Researcher: A helical tyrosine, with a methionine and several lysines nearby, marks this site on an Lrp/AsnC family transcriptional regulator from Euryarchaeota. The binder is an antibody Fv, numbered sequentially along each chain.

The target sequence is: MNMLDETDKKILEMLMENSRMTYADIARKLGISEATIFKRIKKLKDEGVIEYFTLQVDPSKIGRDVCLSIGMTVNPVLLDKIAKKLSNFDEVSEVYITVGEHNIIAHALIKDNDAFNEFLMNKIYKLEGITKIDINIILKKLKARIKL

The starting antibody is: VH: EVQLQQSGPELVQPGASVKISCKTSGYTDVFLYMHWVKQSHGKSLEWIGGILTEFDKTSYKQSFKDKATLTVDKSSSTAYMELNSLTSEDSAVYYCATNTLEYWGQGTLVTVSA VL: DILLTQSPAILSVSPGERVSFSCRASQSVSKDLHWFQQRINGSPRLLIEYANILGSGIPSRFSGSGSGTDFTLTINSVESEDIADYYCQQSYSVPETFGSGTKLEIK

Predicted complex (target, then binder):
């Protein structure tokens, strides 16, 4: 078990705020060498603390105006299979196997109301094993960041 | 276990109609999409259409829109496909299958006499 | 309509060999490509769904891969019971379509 020290946490906080910071910039702000920053970030990647680098986009600015949260109760025998099928849909951005009223929660980013109906009729309603479904339209996303 | 039982073989004359049944047992899901598929002797499979049974919503391949009519009787858990104005080109085995084609009926042979 | 091209039309192999079936779509079908086995006088049997998800009750010697336009079904070690026709099928767009099939023969 590798624990994060304060230097690791500061590096992560800087990269979470701006992942395009150079190792030189991080080193200067922390008062340590670039070589140390390089080794620390490599360790964080190798241990899987940093999973990958990507970017966050506003779905509405890429033509995805309808955001859904979909709760499903699925026959437990089919649970892993249905979760994998959901993960293969381009409209679906997140899939969770959960404990509670639902055993799958998925989020989807949909173009518009016509595409929403099409997604339900052609994909969701064709899935096997669904015994209950609740669909919520997400009106606003207020927070989606990890704070250390 | 899910089973699909189709009606038996049909020998019919040109111009007649036939109605094939597909009875589902052991199926407990909220949604069922029933596909219908044609297979002419020695040839590949051809999708005819499907029906989302909860909403009676049909979808057809364009070439079958005037040939096939898909219906469902929810009280008997039976889906139907009616083929009209039969010709020798309609002689084939016809299958019903569920959702992502995971369960198939045994097939119904339709033979249109010359 | 999306055309699915299967190659080769016939595969002839010895028991225990690894065999691969090819399916190419005329346009992207994402991962909405499925594989079926049909033995003589039998109904089609689902082998692989969504490119790489093994169907219920299907032996682990079957596997699938691919995305977009190029897809592969693989039998790791062919058994005599695997003599059949094999079809790919896409559910990405209406009308759903099937490939022309590949016949597997055992030498």
């Amino acid at each position: 078990m590798n624990m994060l020290d304060e230097t690791d946490k500061k590096i992560l906080e800087m990269l979470m705020e701006n992942s395009r910071m150079t190792y030189a910039d991080i080193a200067r702000k922390l008062g340590i060498s670039e070589a140390t920053i390089f080794k620390r970030i490599k360790k964080l990647k190798d241990e899987g603390v940093i999973e990958y680098f990507t970017l966050q986009v506003d779905p509405s600015k890429i033509g995805r105006d309808v955001c859904l949260s979909i709760g499903m109760t699925v026959n437990p025998v089919l649970l892993d299979k249905i979760a994998k099928k959901l993960s293969n849909f381009d409209e679906v951005s997140e899939v969770y196997i959960t404990v509670g009223e639902h055993n799958i929660i998925a989020h989807a980013l949909i173009k518009d109301n016509d595409a929403f109906n099409e997604f339900l009729m052609n994909k969701i309603y064709k899935l096997e094993g669904i015994t209950k479904i609740d669909i919520n339209i997400i009106l606003k996303k207020l927070k989606a960041r990890i704070k250390l | 276990e899910v089973q699909l039982q189709q009606s038996g073989p049909e020998l019919v004359q040109p111009g007649a109609s036939v109605k094939i049944s597909c009875k589902t047992s052991g199926y407990t899901d909220v949604f069922l999409y029933m596909h219908w598929v044609k297979q002419s002797h020695g040839k590949s499979l051809e999708w005819i259409g499907g029906i989302l049974t909860e909403f009676d919503k049909t979808s057809y391949k364009q070439s079958f829109k005037d040939k096939a009519t898909l219906t469902v009787d929810k009280s008997s858990s039976t889906a139907y496909m009616e083929l009209n104005s039969l010709t020798s080109e309609d002689s084939a085995v016809y299958y019903c299958a569920t959702n992502t084609l995971e369960y198939w009926g045994q097939g119904t042979l339709v033979t249109v006499s010359a | 309509d999306i055309l699915l091209t299967q190659s080769p039309a016939i595969l002839s192999v010895s028991p225990g060999e690894r065999v691969s079936f090819s399916c190419r779509a005329s346009q992207s079908v994402s991962k909405d490509l499925h594989w079926f086995q049909q033995r003589i006088n039998g109904s089609p049997r689902l082998l692989i769904e969504y490119a790489n998800i093994l169907g219920s009750g299907i032996p682990s010697r079957f596997s699938g891969s691919g995305s977009g336009t190029d897809f592969t079904l693989t039998i790791n070690s062919v058994e005599s019971e695997d003599i059949a026709d094999y079809y790919c099928q896409q559910s990405y767009s209406v009308p759903e379509t099937f490939g022309s099939g590949t016949k597997l023969e055992i030498k």

Modeller: That tyrosine is target Y125, contacted by heavy F31, L52 and F55, while the light chain meets the helix carrying target K85. All structures and binding changes here are computed from modelled interfaces, not measured. Antibody residues are labelled heavy or light; the rest are the target's.

Researcher: What does heavy T100D+E102S do? In CDR-H3, the threonine hydrogen-bonds to target K85 and the glutamate lies against the like-charged E128.

Modeller: Predicted affinity is about unchanged, so the starting design remains the template, our running best. The aspartate forms a salt bridge with K85 and the serine only grazes E128. The better charge match brings no evident gain.

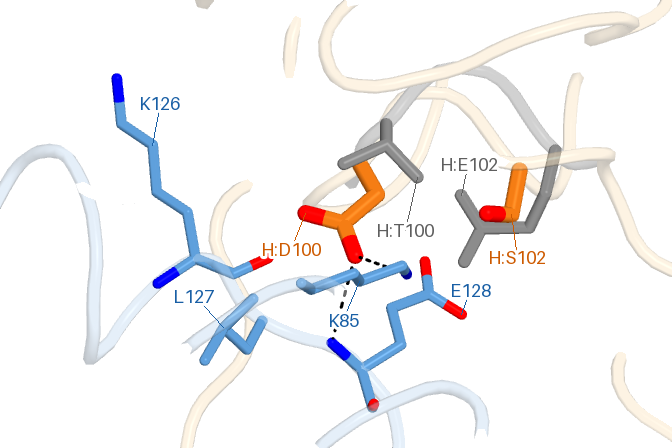
Heavy T100D+E102S near target K85 and E128, with old side chains gray, new ones orange and target residues blue. The close-ups each come from a single predicted structure, whose polar contacts are dashed; the text counts only contacts that most of the models share.

Researcher: And heavy F31Y+L52W? The CDR-H1 phenylalanine touches target Y125 and I133, the CDR-H2 leucine M121 and Y125.

Modeller: This mutant ranks better and becomes the template. Both positions keep their partners, and the tryptophan also reaches K126. Light D32 gains a salt bridge with K123, while heavy K57 slips off M121. The larger ring may cover the helix more fully, though neither mutation is isolated.

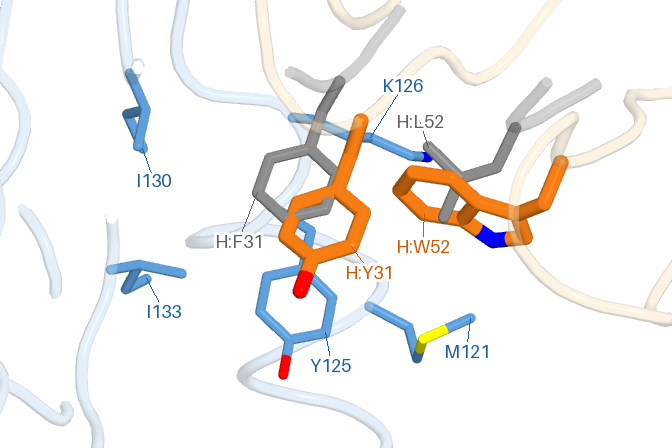
Heavy F31Y+L52W with target M121, Y125, K126 and I133.

Researcher: Heavy F55 also rests on target M121 and Y125. What about heavy F55K?

Modeller: Predicted affinity decreases, and the phenylalanine stays. Lysine hardly reaches either residue, probably because a flexible, charged side chain replaces a ring poorly on this nonpolar patch.

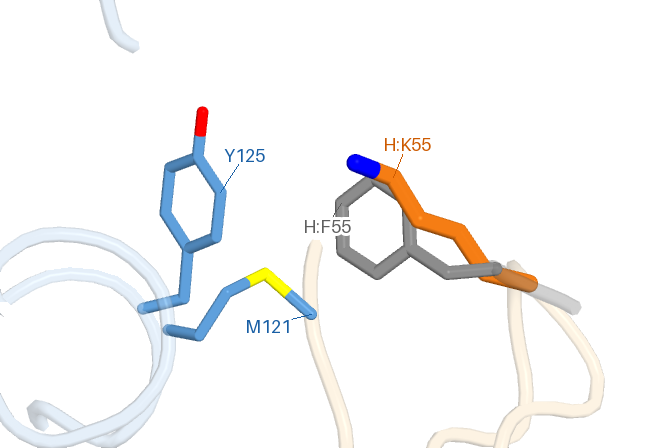
Heavy F55K beside target M121 and Y125.

Researcher: How does heavy D29N fare? This CDR-H1 aspartate contacts target G129 and hydrogen-bonds to its backbone.

Modeller: It is expected to enhance affinity and joins the template. Asparagine hydrogen-bonds to the backbone of Y125, L127 and I130. Its amide can donate to carbonyls, unlike aspartate, and shedding a negative charge near E128 plausibly helps.

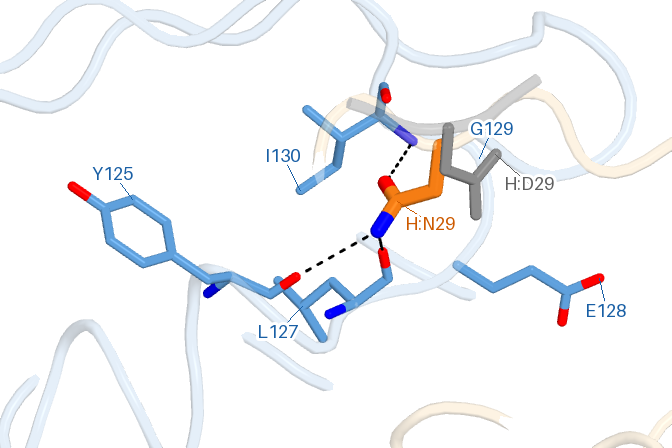
Heavy D29N with target Y125 and the loop from L127 to I130.

Researcher: Take heavy Y33F + light Y50M+I53N. The original residues touch target K126, F89, and the K84 and K85 pair, respectively.

Modeller: The combination is computed to be strongly unfavorable and is dropped. Heavy F33 still meets K126, light M50 touches N88 and F89, and light N53 hydrogen-bonds to K84 but leaves K85. These contacts hardly explain so large a loss, though removing the light-chain ring may contribute.

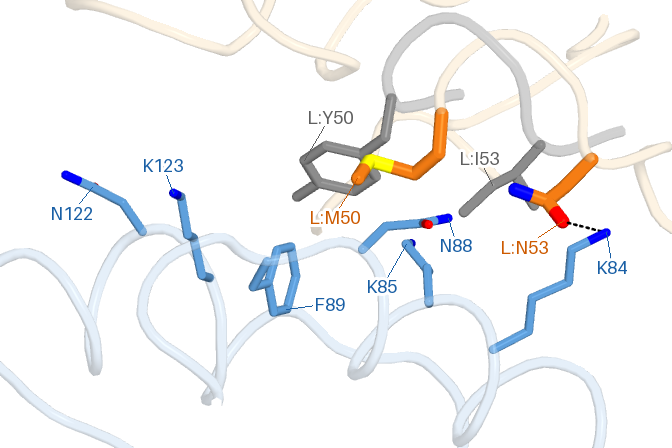
Light Y50M+I53N near target K84, K85, N88 and F89.

Researcher: What if heavy N29Y replaces the asparagine bonded to the backbone of target Y125, L127 and I130?

Modeller: It ranks about the same, so the template stands. Tyrosine hydrogen-bonds to N75 and lies against it, L78, E128 and G129, while light E49 loses its salt bridge with K81. The new packing may offset the lost bonds.

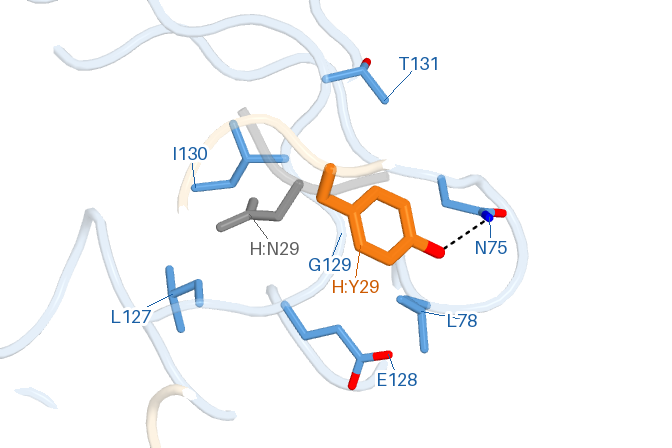
Heavy N29Y among target N75, L78, E128 and G129.

Researcher: And heavy E102Y + light I53K? The glutamate is near target E128, and the isoleucine leans on K84 and K85.

Modeller: This is predicted to diminish binding sharply and is discarded. The antibody cannot be placed reliably, so its new contacts are unknown. Adding a lysine beside target lysines could cause repulsion, but the tyrosine may also be responsible.

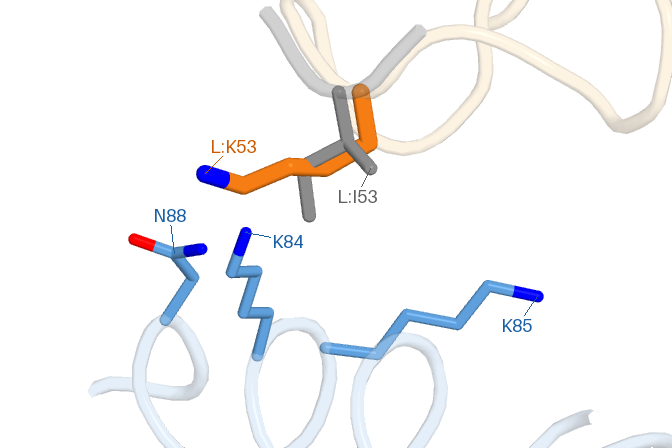
Light I53K with target K84, K85 and N88.

Researcher: Heavy V30 touches target T131 and shares a backbone hydrogen bond with I130. What follows from heavy V30A?

Modeller: It is computed to be neutral, and valine stays. Alanine preserves both interactions, as seems reasonable where the hydrogen bond needs no side chain.

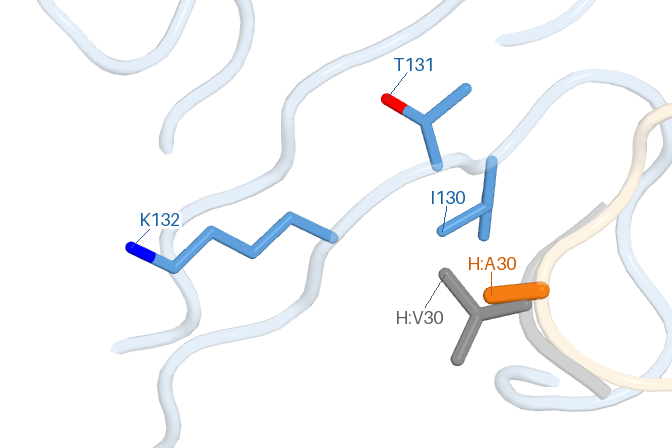
Heavy V30A beside target I130 and T131.

Researcher: What about heavy Y31K + light Y50E? These tyrosines sit against target Y125 and F89, respectively.

Modeller: The mutant ranks far worse, leaving the template alone. No dependable binding arrangement emerges. Replacing aromatic pairings with charges is a likely cost, though it cannot be divided between the mutations.

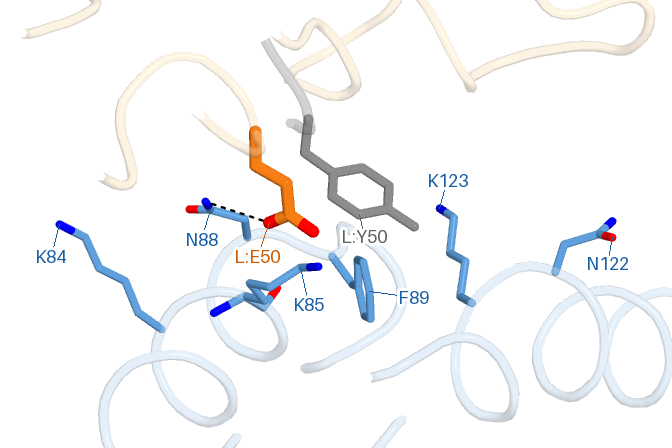
Light Y50E near target K85, N88 and F89.

Researcher: Consider heavy N29S+E54V. The asparagine bonds to the backbone of target Y125, L127 and I130; the CDR-H2 glutamate has no lasting contact.

Modeller: Predicted affinity increases, and both mutations enter the template. Serine keeps the I130 bond and touches G129, while valine finds no stable partner. Heavy Y27 gains contact with E128 and heavy Y31 with I130. The gain could reflect the loop settling or the removal of a charge; the contacts don't decide.

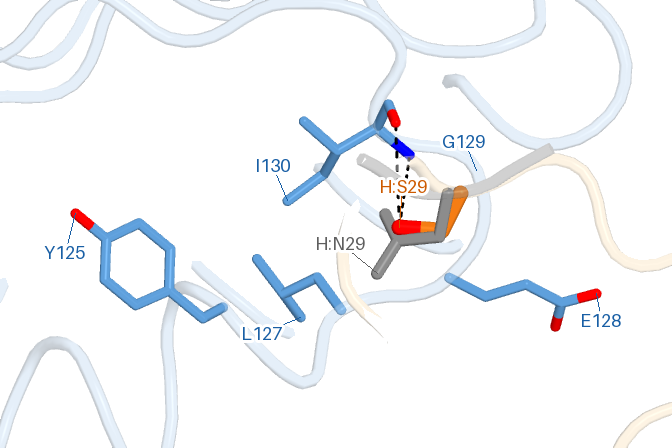
Heavy N29S with target Y125, L127, G129 and I130.

Researcher: How about heavy S29T+W52R+K57N? The serine meets target G129 and I130, the tryptophan covers M121, Y125 and K126, and the lysine skims N117 and M121.

Modeller: It is expected to reduce affinity greatly and is not kept. Arginine retains only M121, bonding to its backbone; threonine scarcely reaches the target loop, and asparagine has no consistent partner. Heavy V30 also loses I130 and T131. Both lost aromatic coverage and a loosened CDR-H1 may count.

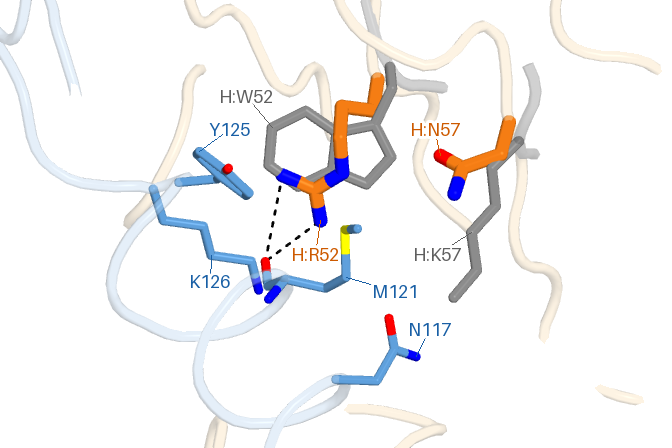
Heavy W52R+K57N with target N117, M121, Y125 and K126.

Researcher: And heavy E102S + light S30Q? The glutamate still neighbors target E128, and the CDR-L1 serine brushes D90.

Modeller: Predicted affinity holds level, so neither is adopted. Heavy S102 and Y27 hydrogen-bond to E128, and light Q30 rests on D90. Heavy Y103 loses its own bond to E128, however, so gains and losses may cancel.

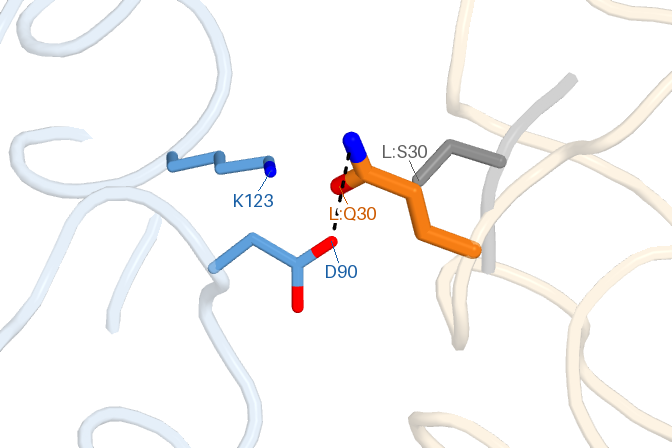
Light S30Q near target D90 and K123.

Researcher: What does heavy E102S do alone, removing that acid beside target E128?

Modeller: It ranks about level with the template, which stays. Heavy S102, Y27 and N99 hydrogen-bond to E128 as heavy Y103 gives up its bond. Polar partners seem to be exchanged without net benefit.

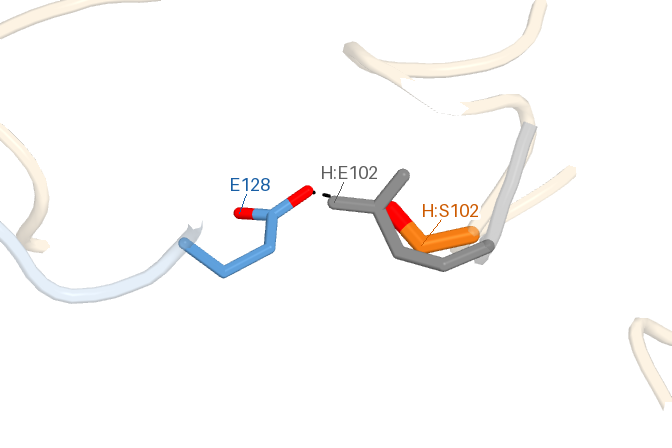
Heavy E102S beside target E128.

Researcher: What of heavy F55I+Y103S? The phenylalanine lies on target M121 and Y125; the CDR-H3 tyrosine touches and hydrogen-bonds to E128.

Modeller: The pair is computed to be highly unfavorable and is set aside. Isoleucine only grazes M121, serine makes no lasting contact, and heavy Y31 loses I130 and I133. As with lysine at heavy 55, the missing ring probably matters, though losing the tyrosine may add to the cost.

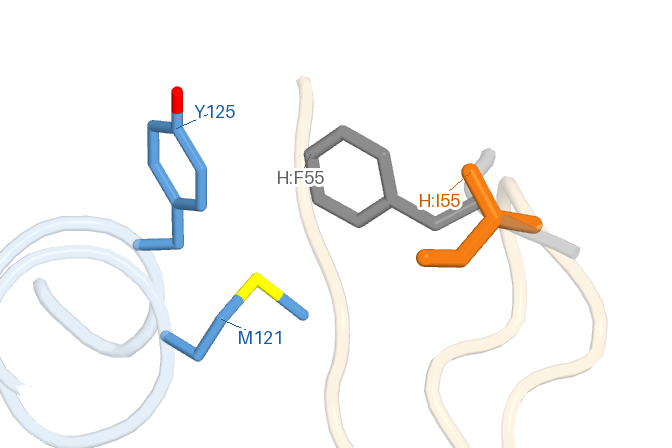
Heavy F55I with target M121 and Y125.

Researcher: How does heavy S29N+E102S + light I53V compare? The serine contacts target G129 and I130, the glutamate is near E128, and the isoleucine now touches K85 and N88.

Modeller: It is predicted to boost binding and becomes the template. Heavy N29 bonds to the backbone of L127, G129 and I130; heavy S102, Y27 and T98 bond to E128; and light V53 meets K81, K84 and K85. Heavy E102S was neutral alone, so the gain presumably involves the other mutations or their combination.

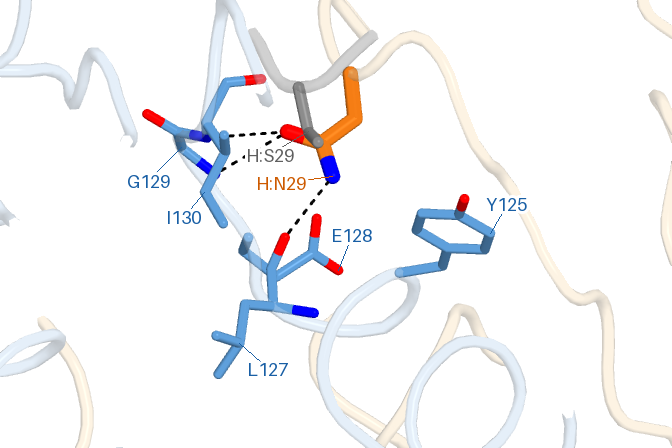
Heavy S29N along the target loop from L127 to I130.

Researcher: And heavy S102K + light Y50V? The serine hydrogen-bonds to target E128, while the tyrosine touches K85 and F89 and has a backbone hydrogen bond with N88.

Modeller: Predicted affinity decreases steeply, and the template is retained. Lysine touches E128 without the hydrogen bond or a salt bridge. Valine keeps the tyrosine's partners, so the contacts explain little, although its smaller side chain may fill the space poorly.

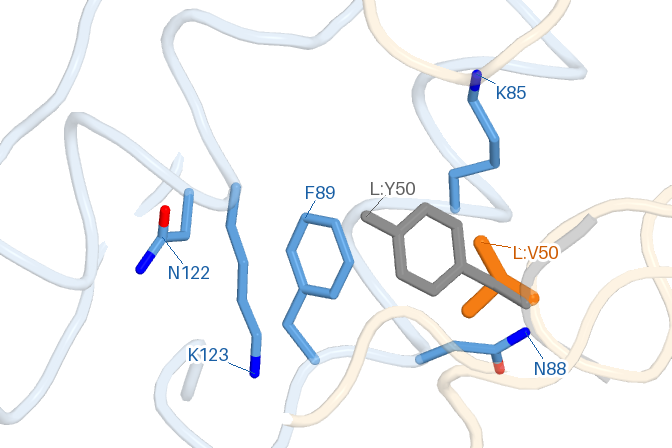
Light Y50V with target K85, N88 and F89.

Researcher: Which design comes out best overall?

Modeller: The one carrying heavy D29N+F31Y+L52W+E54V+E102S + light I53V. It ranks far better than the start, with moderate confidence in its predicted interface.

Its sequence is: VH: EVQLQQSGPELVQPGASVKISCKTSGYTNVYLYMHWVKQSHGKSLEWIGGIWTVFDKTSYKQSFKDKATLTVDKSSSTAYMELNSLTSEDSAVYYCATNTLSYWGQGTLVTVSA VL: DILLTQSPAILSVSPGERVSFSCRASQSVSKDLHWFQQRINGSPRLLIEYANVLGSGIPSRFSGSGSGTDFTLTINSVESEDIADYYCQQSYSVPETFGSGTKLEIK

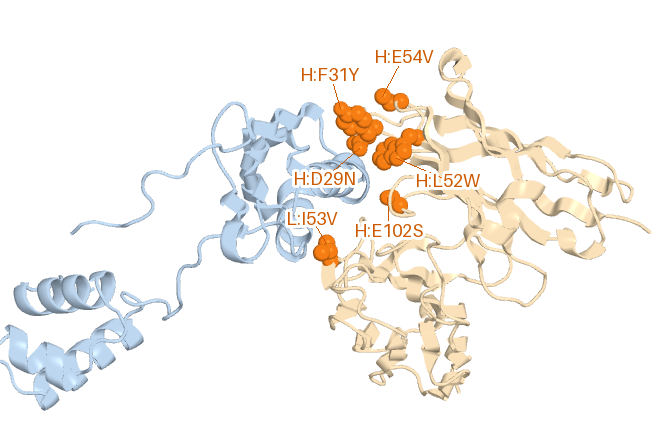
The final complex, with the target pale blue, the antibody pale orange and side chains that differ from the start as orange spheres.

Researcher: What does this target want from a binder?

Modeller: The predictions favor aromatic side chains around target M121, Y125 and K126: heavy Y31, Y33, W52 and F55. Along the loop from L127 to I130, they favor an uncharged residue at heavy 29, where asparagine, serine and tyrosine are all accommodated. Neutral polar groups surround E128, although removing the nearby acid is not enough by itself.

On the light chain, they favor keeping light Y50 against F89 and a nonpolar valine or isoleucine at light 53, with light D32 and E49 pairing with target K123 and K85.

They argue against trading interface rings for charged or smaller side chains. Every mutant that does so at heavy 31, 52, 55 or 103, or at light 50, ranks worse, though only heavy F55K isolates the effect.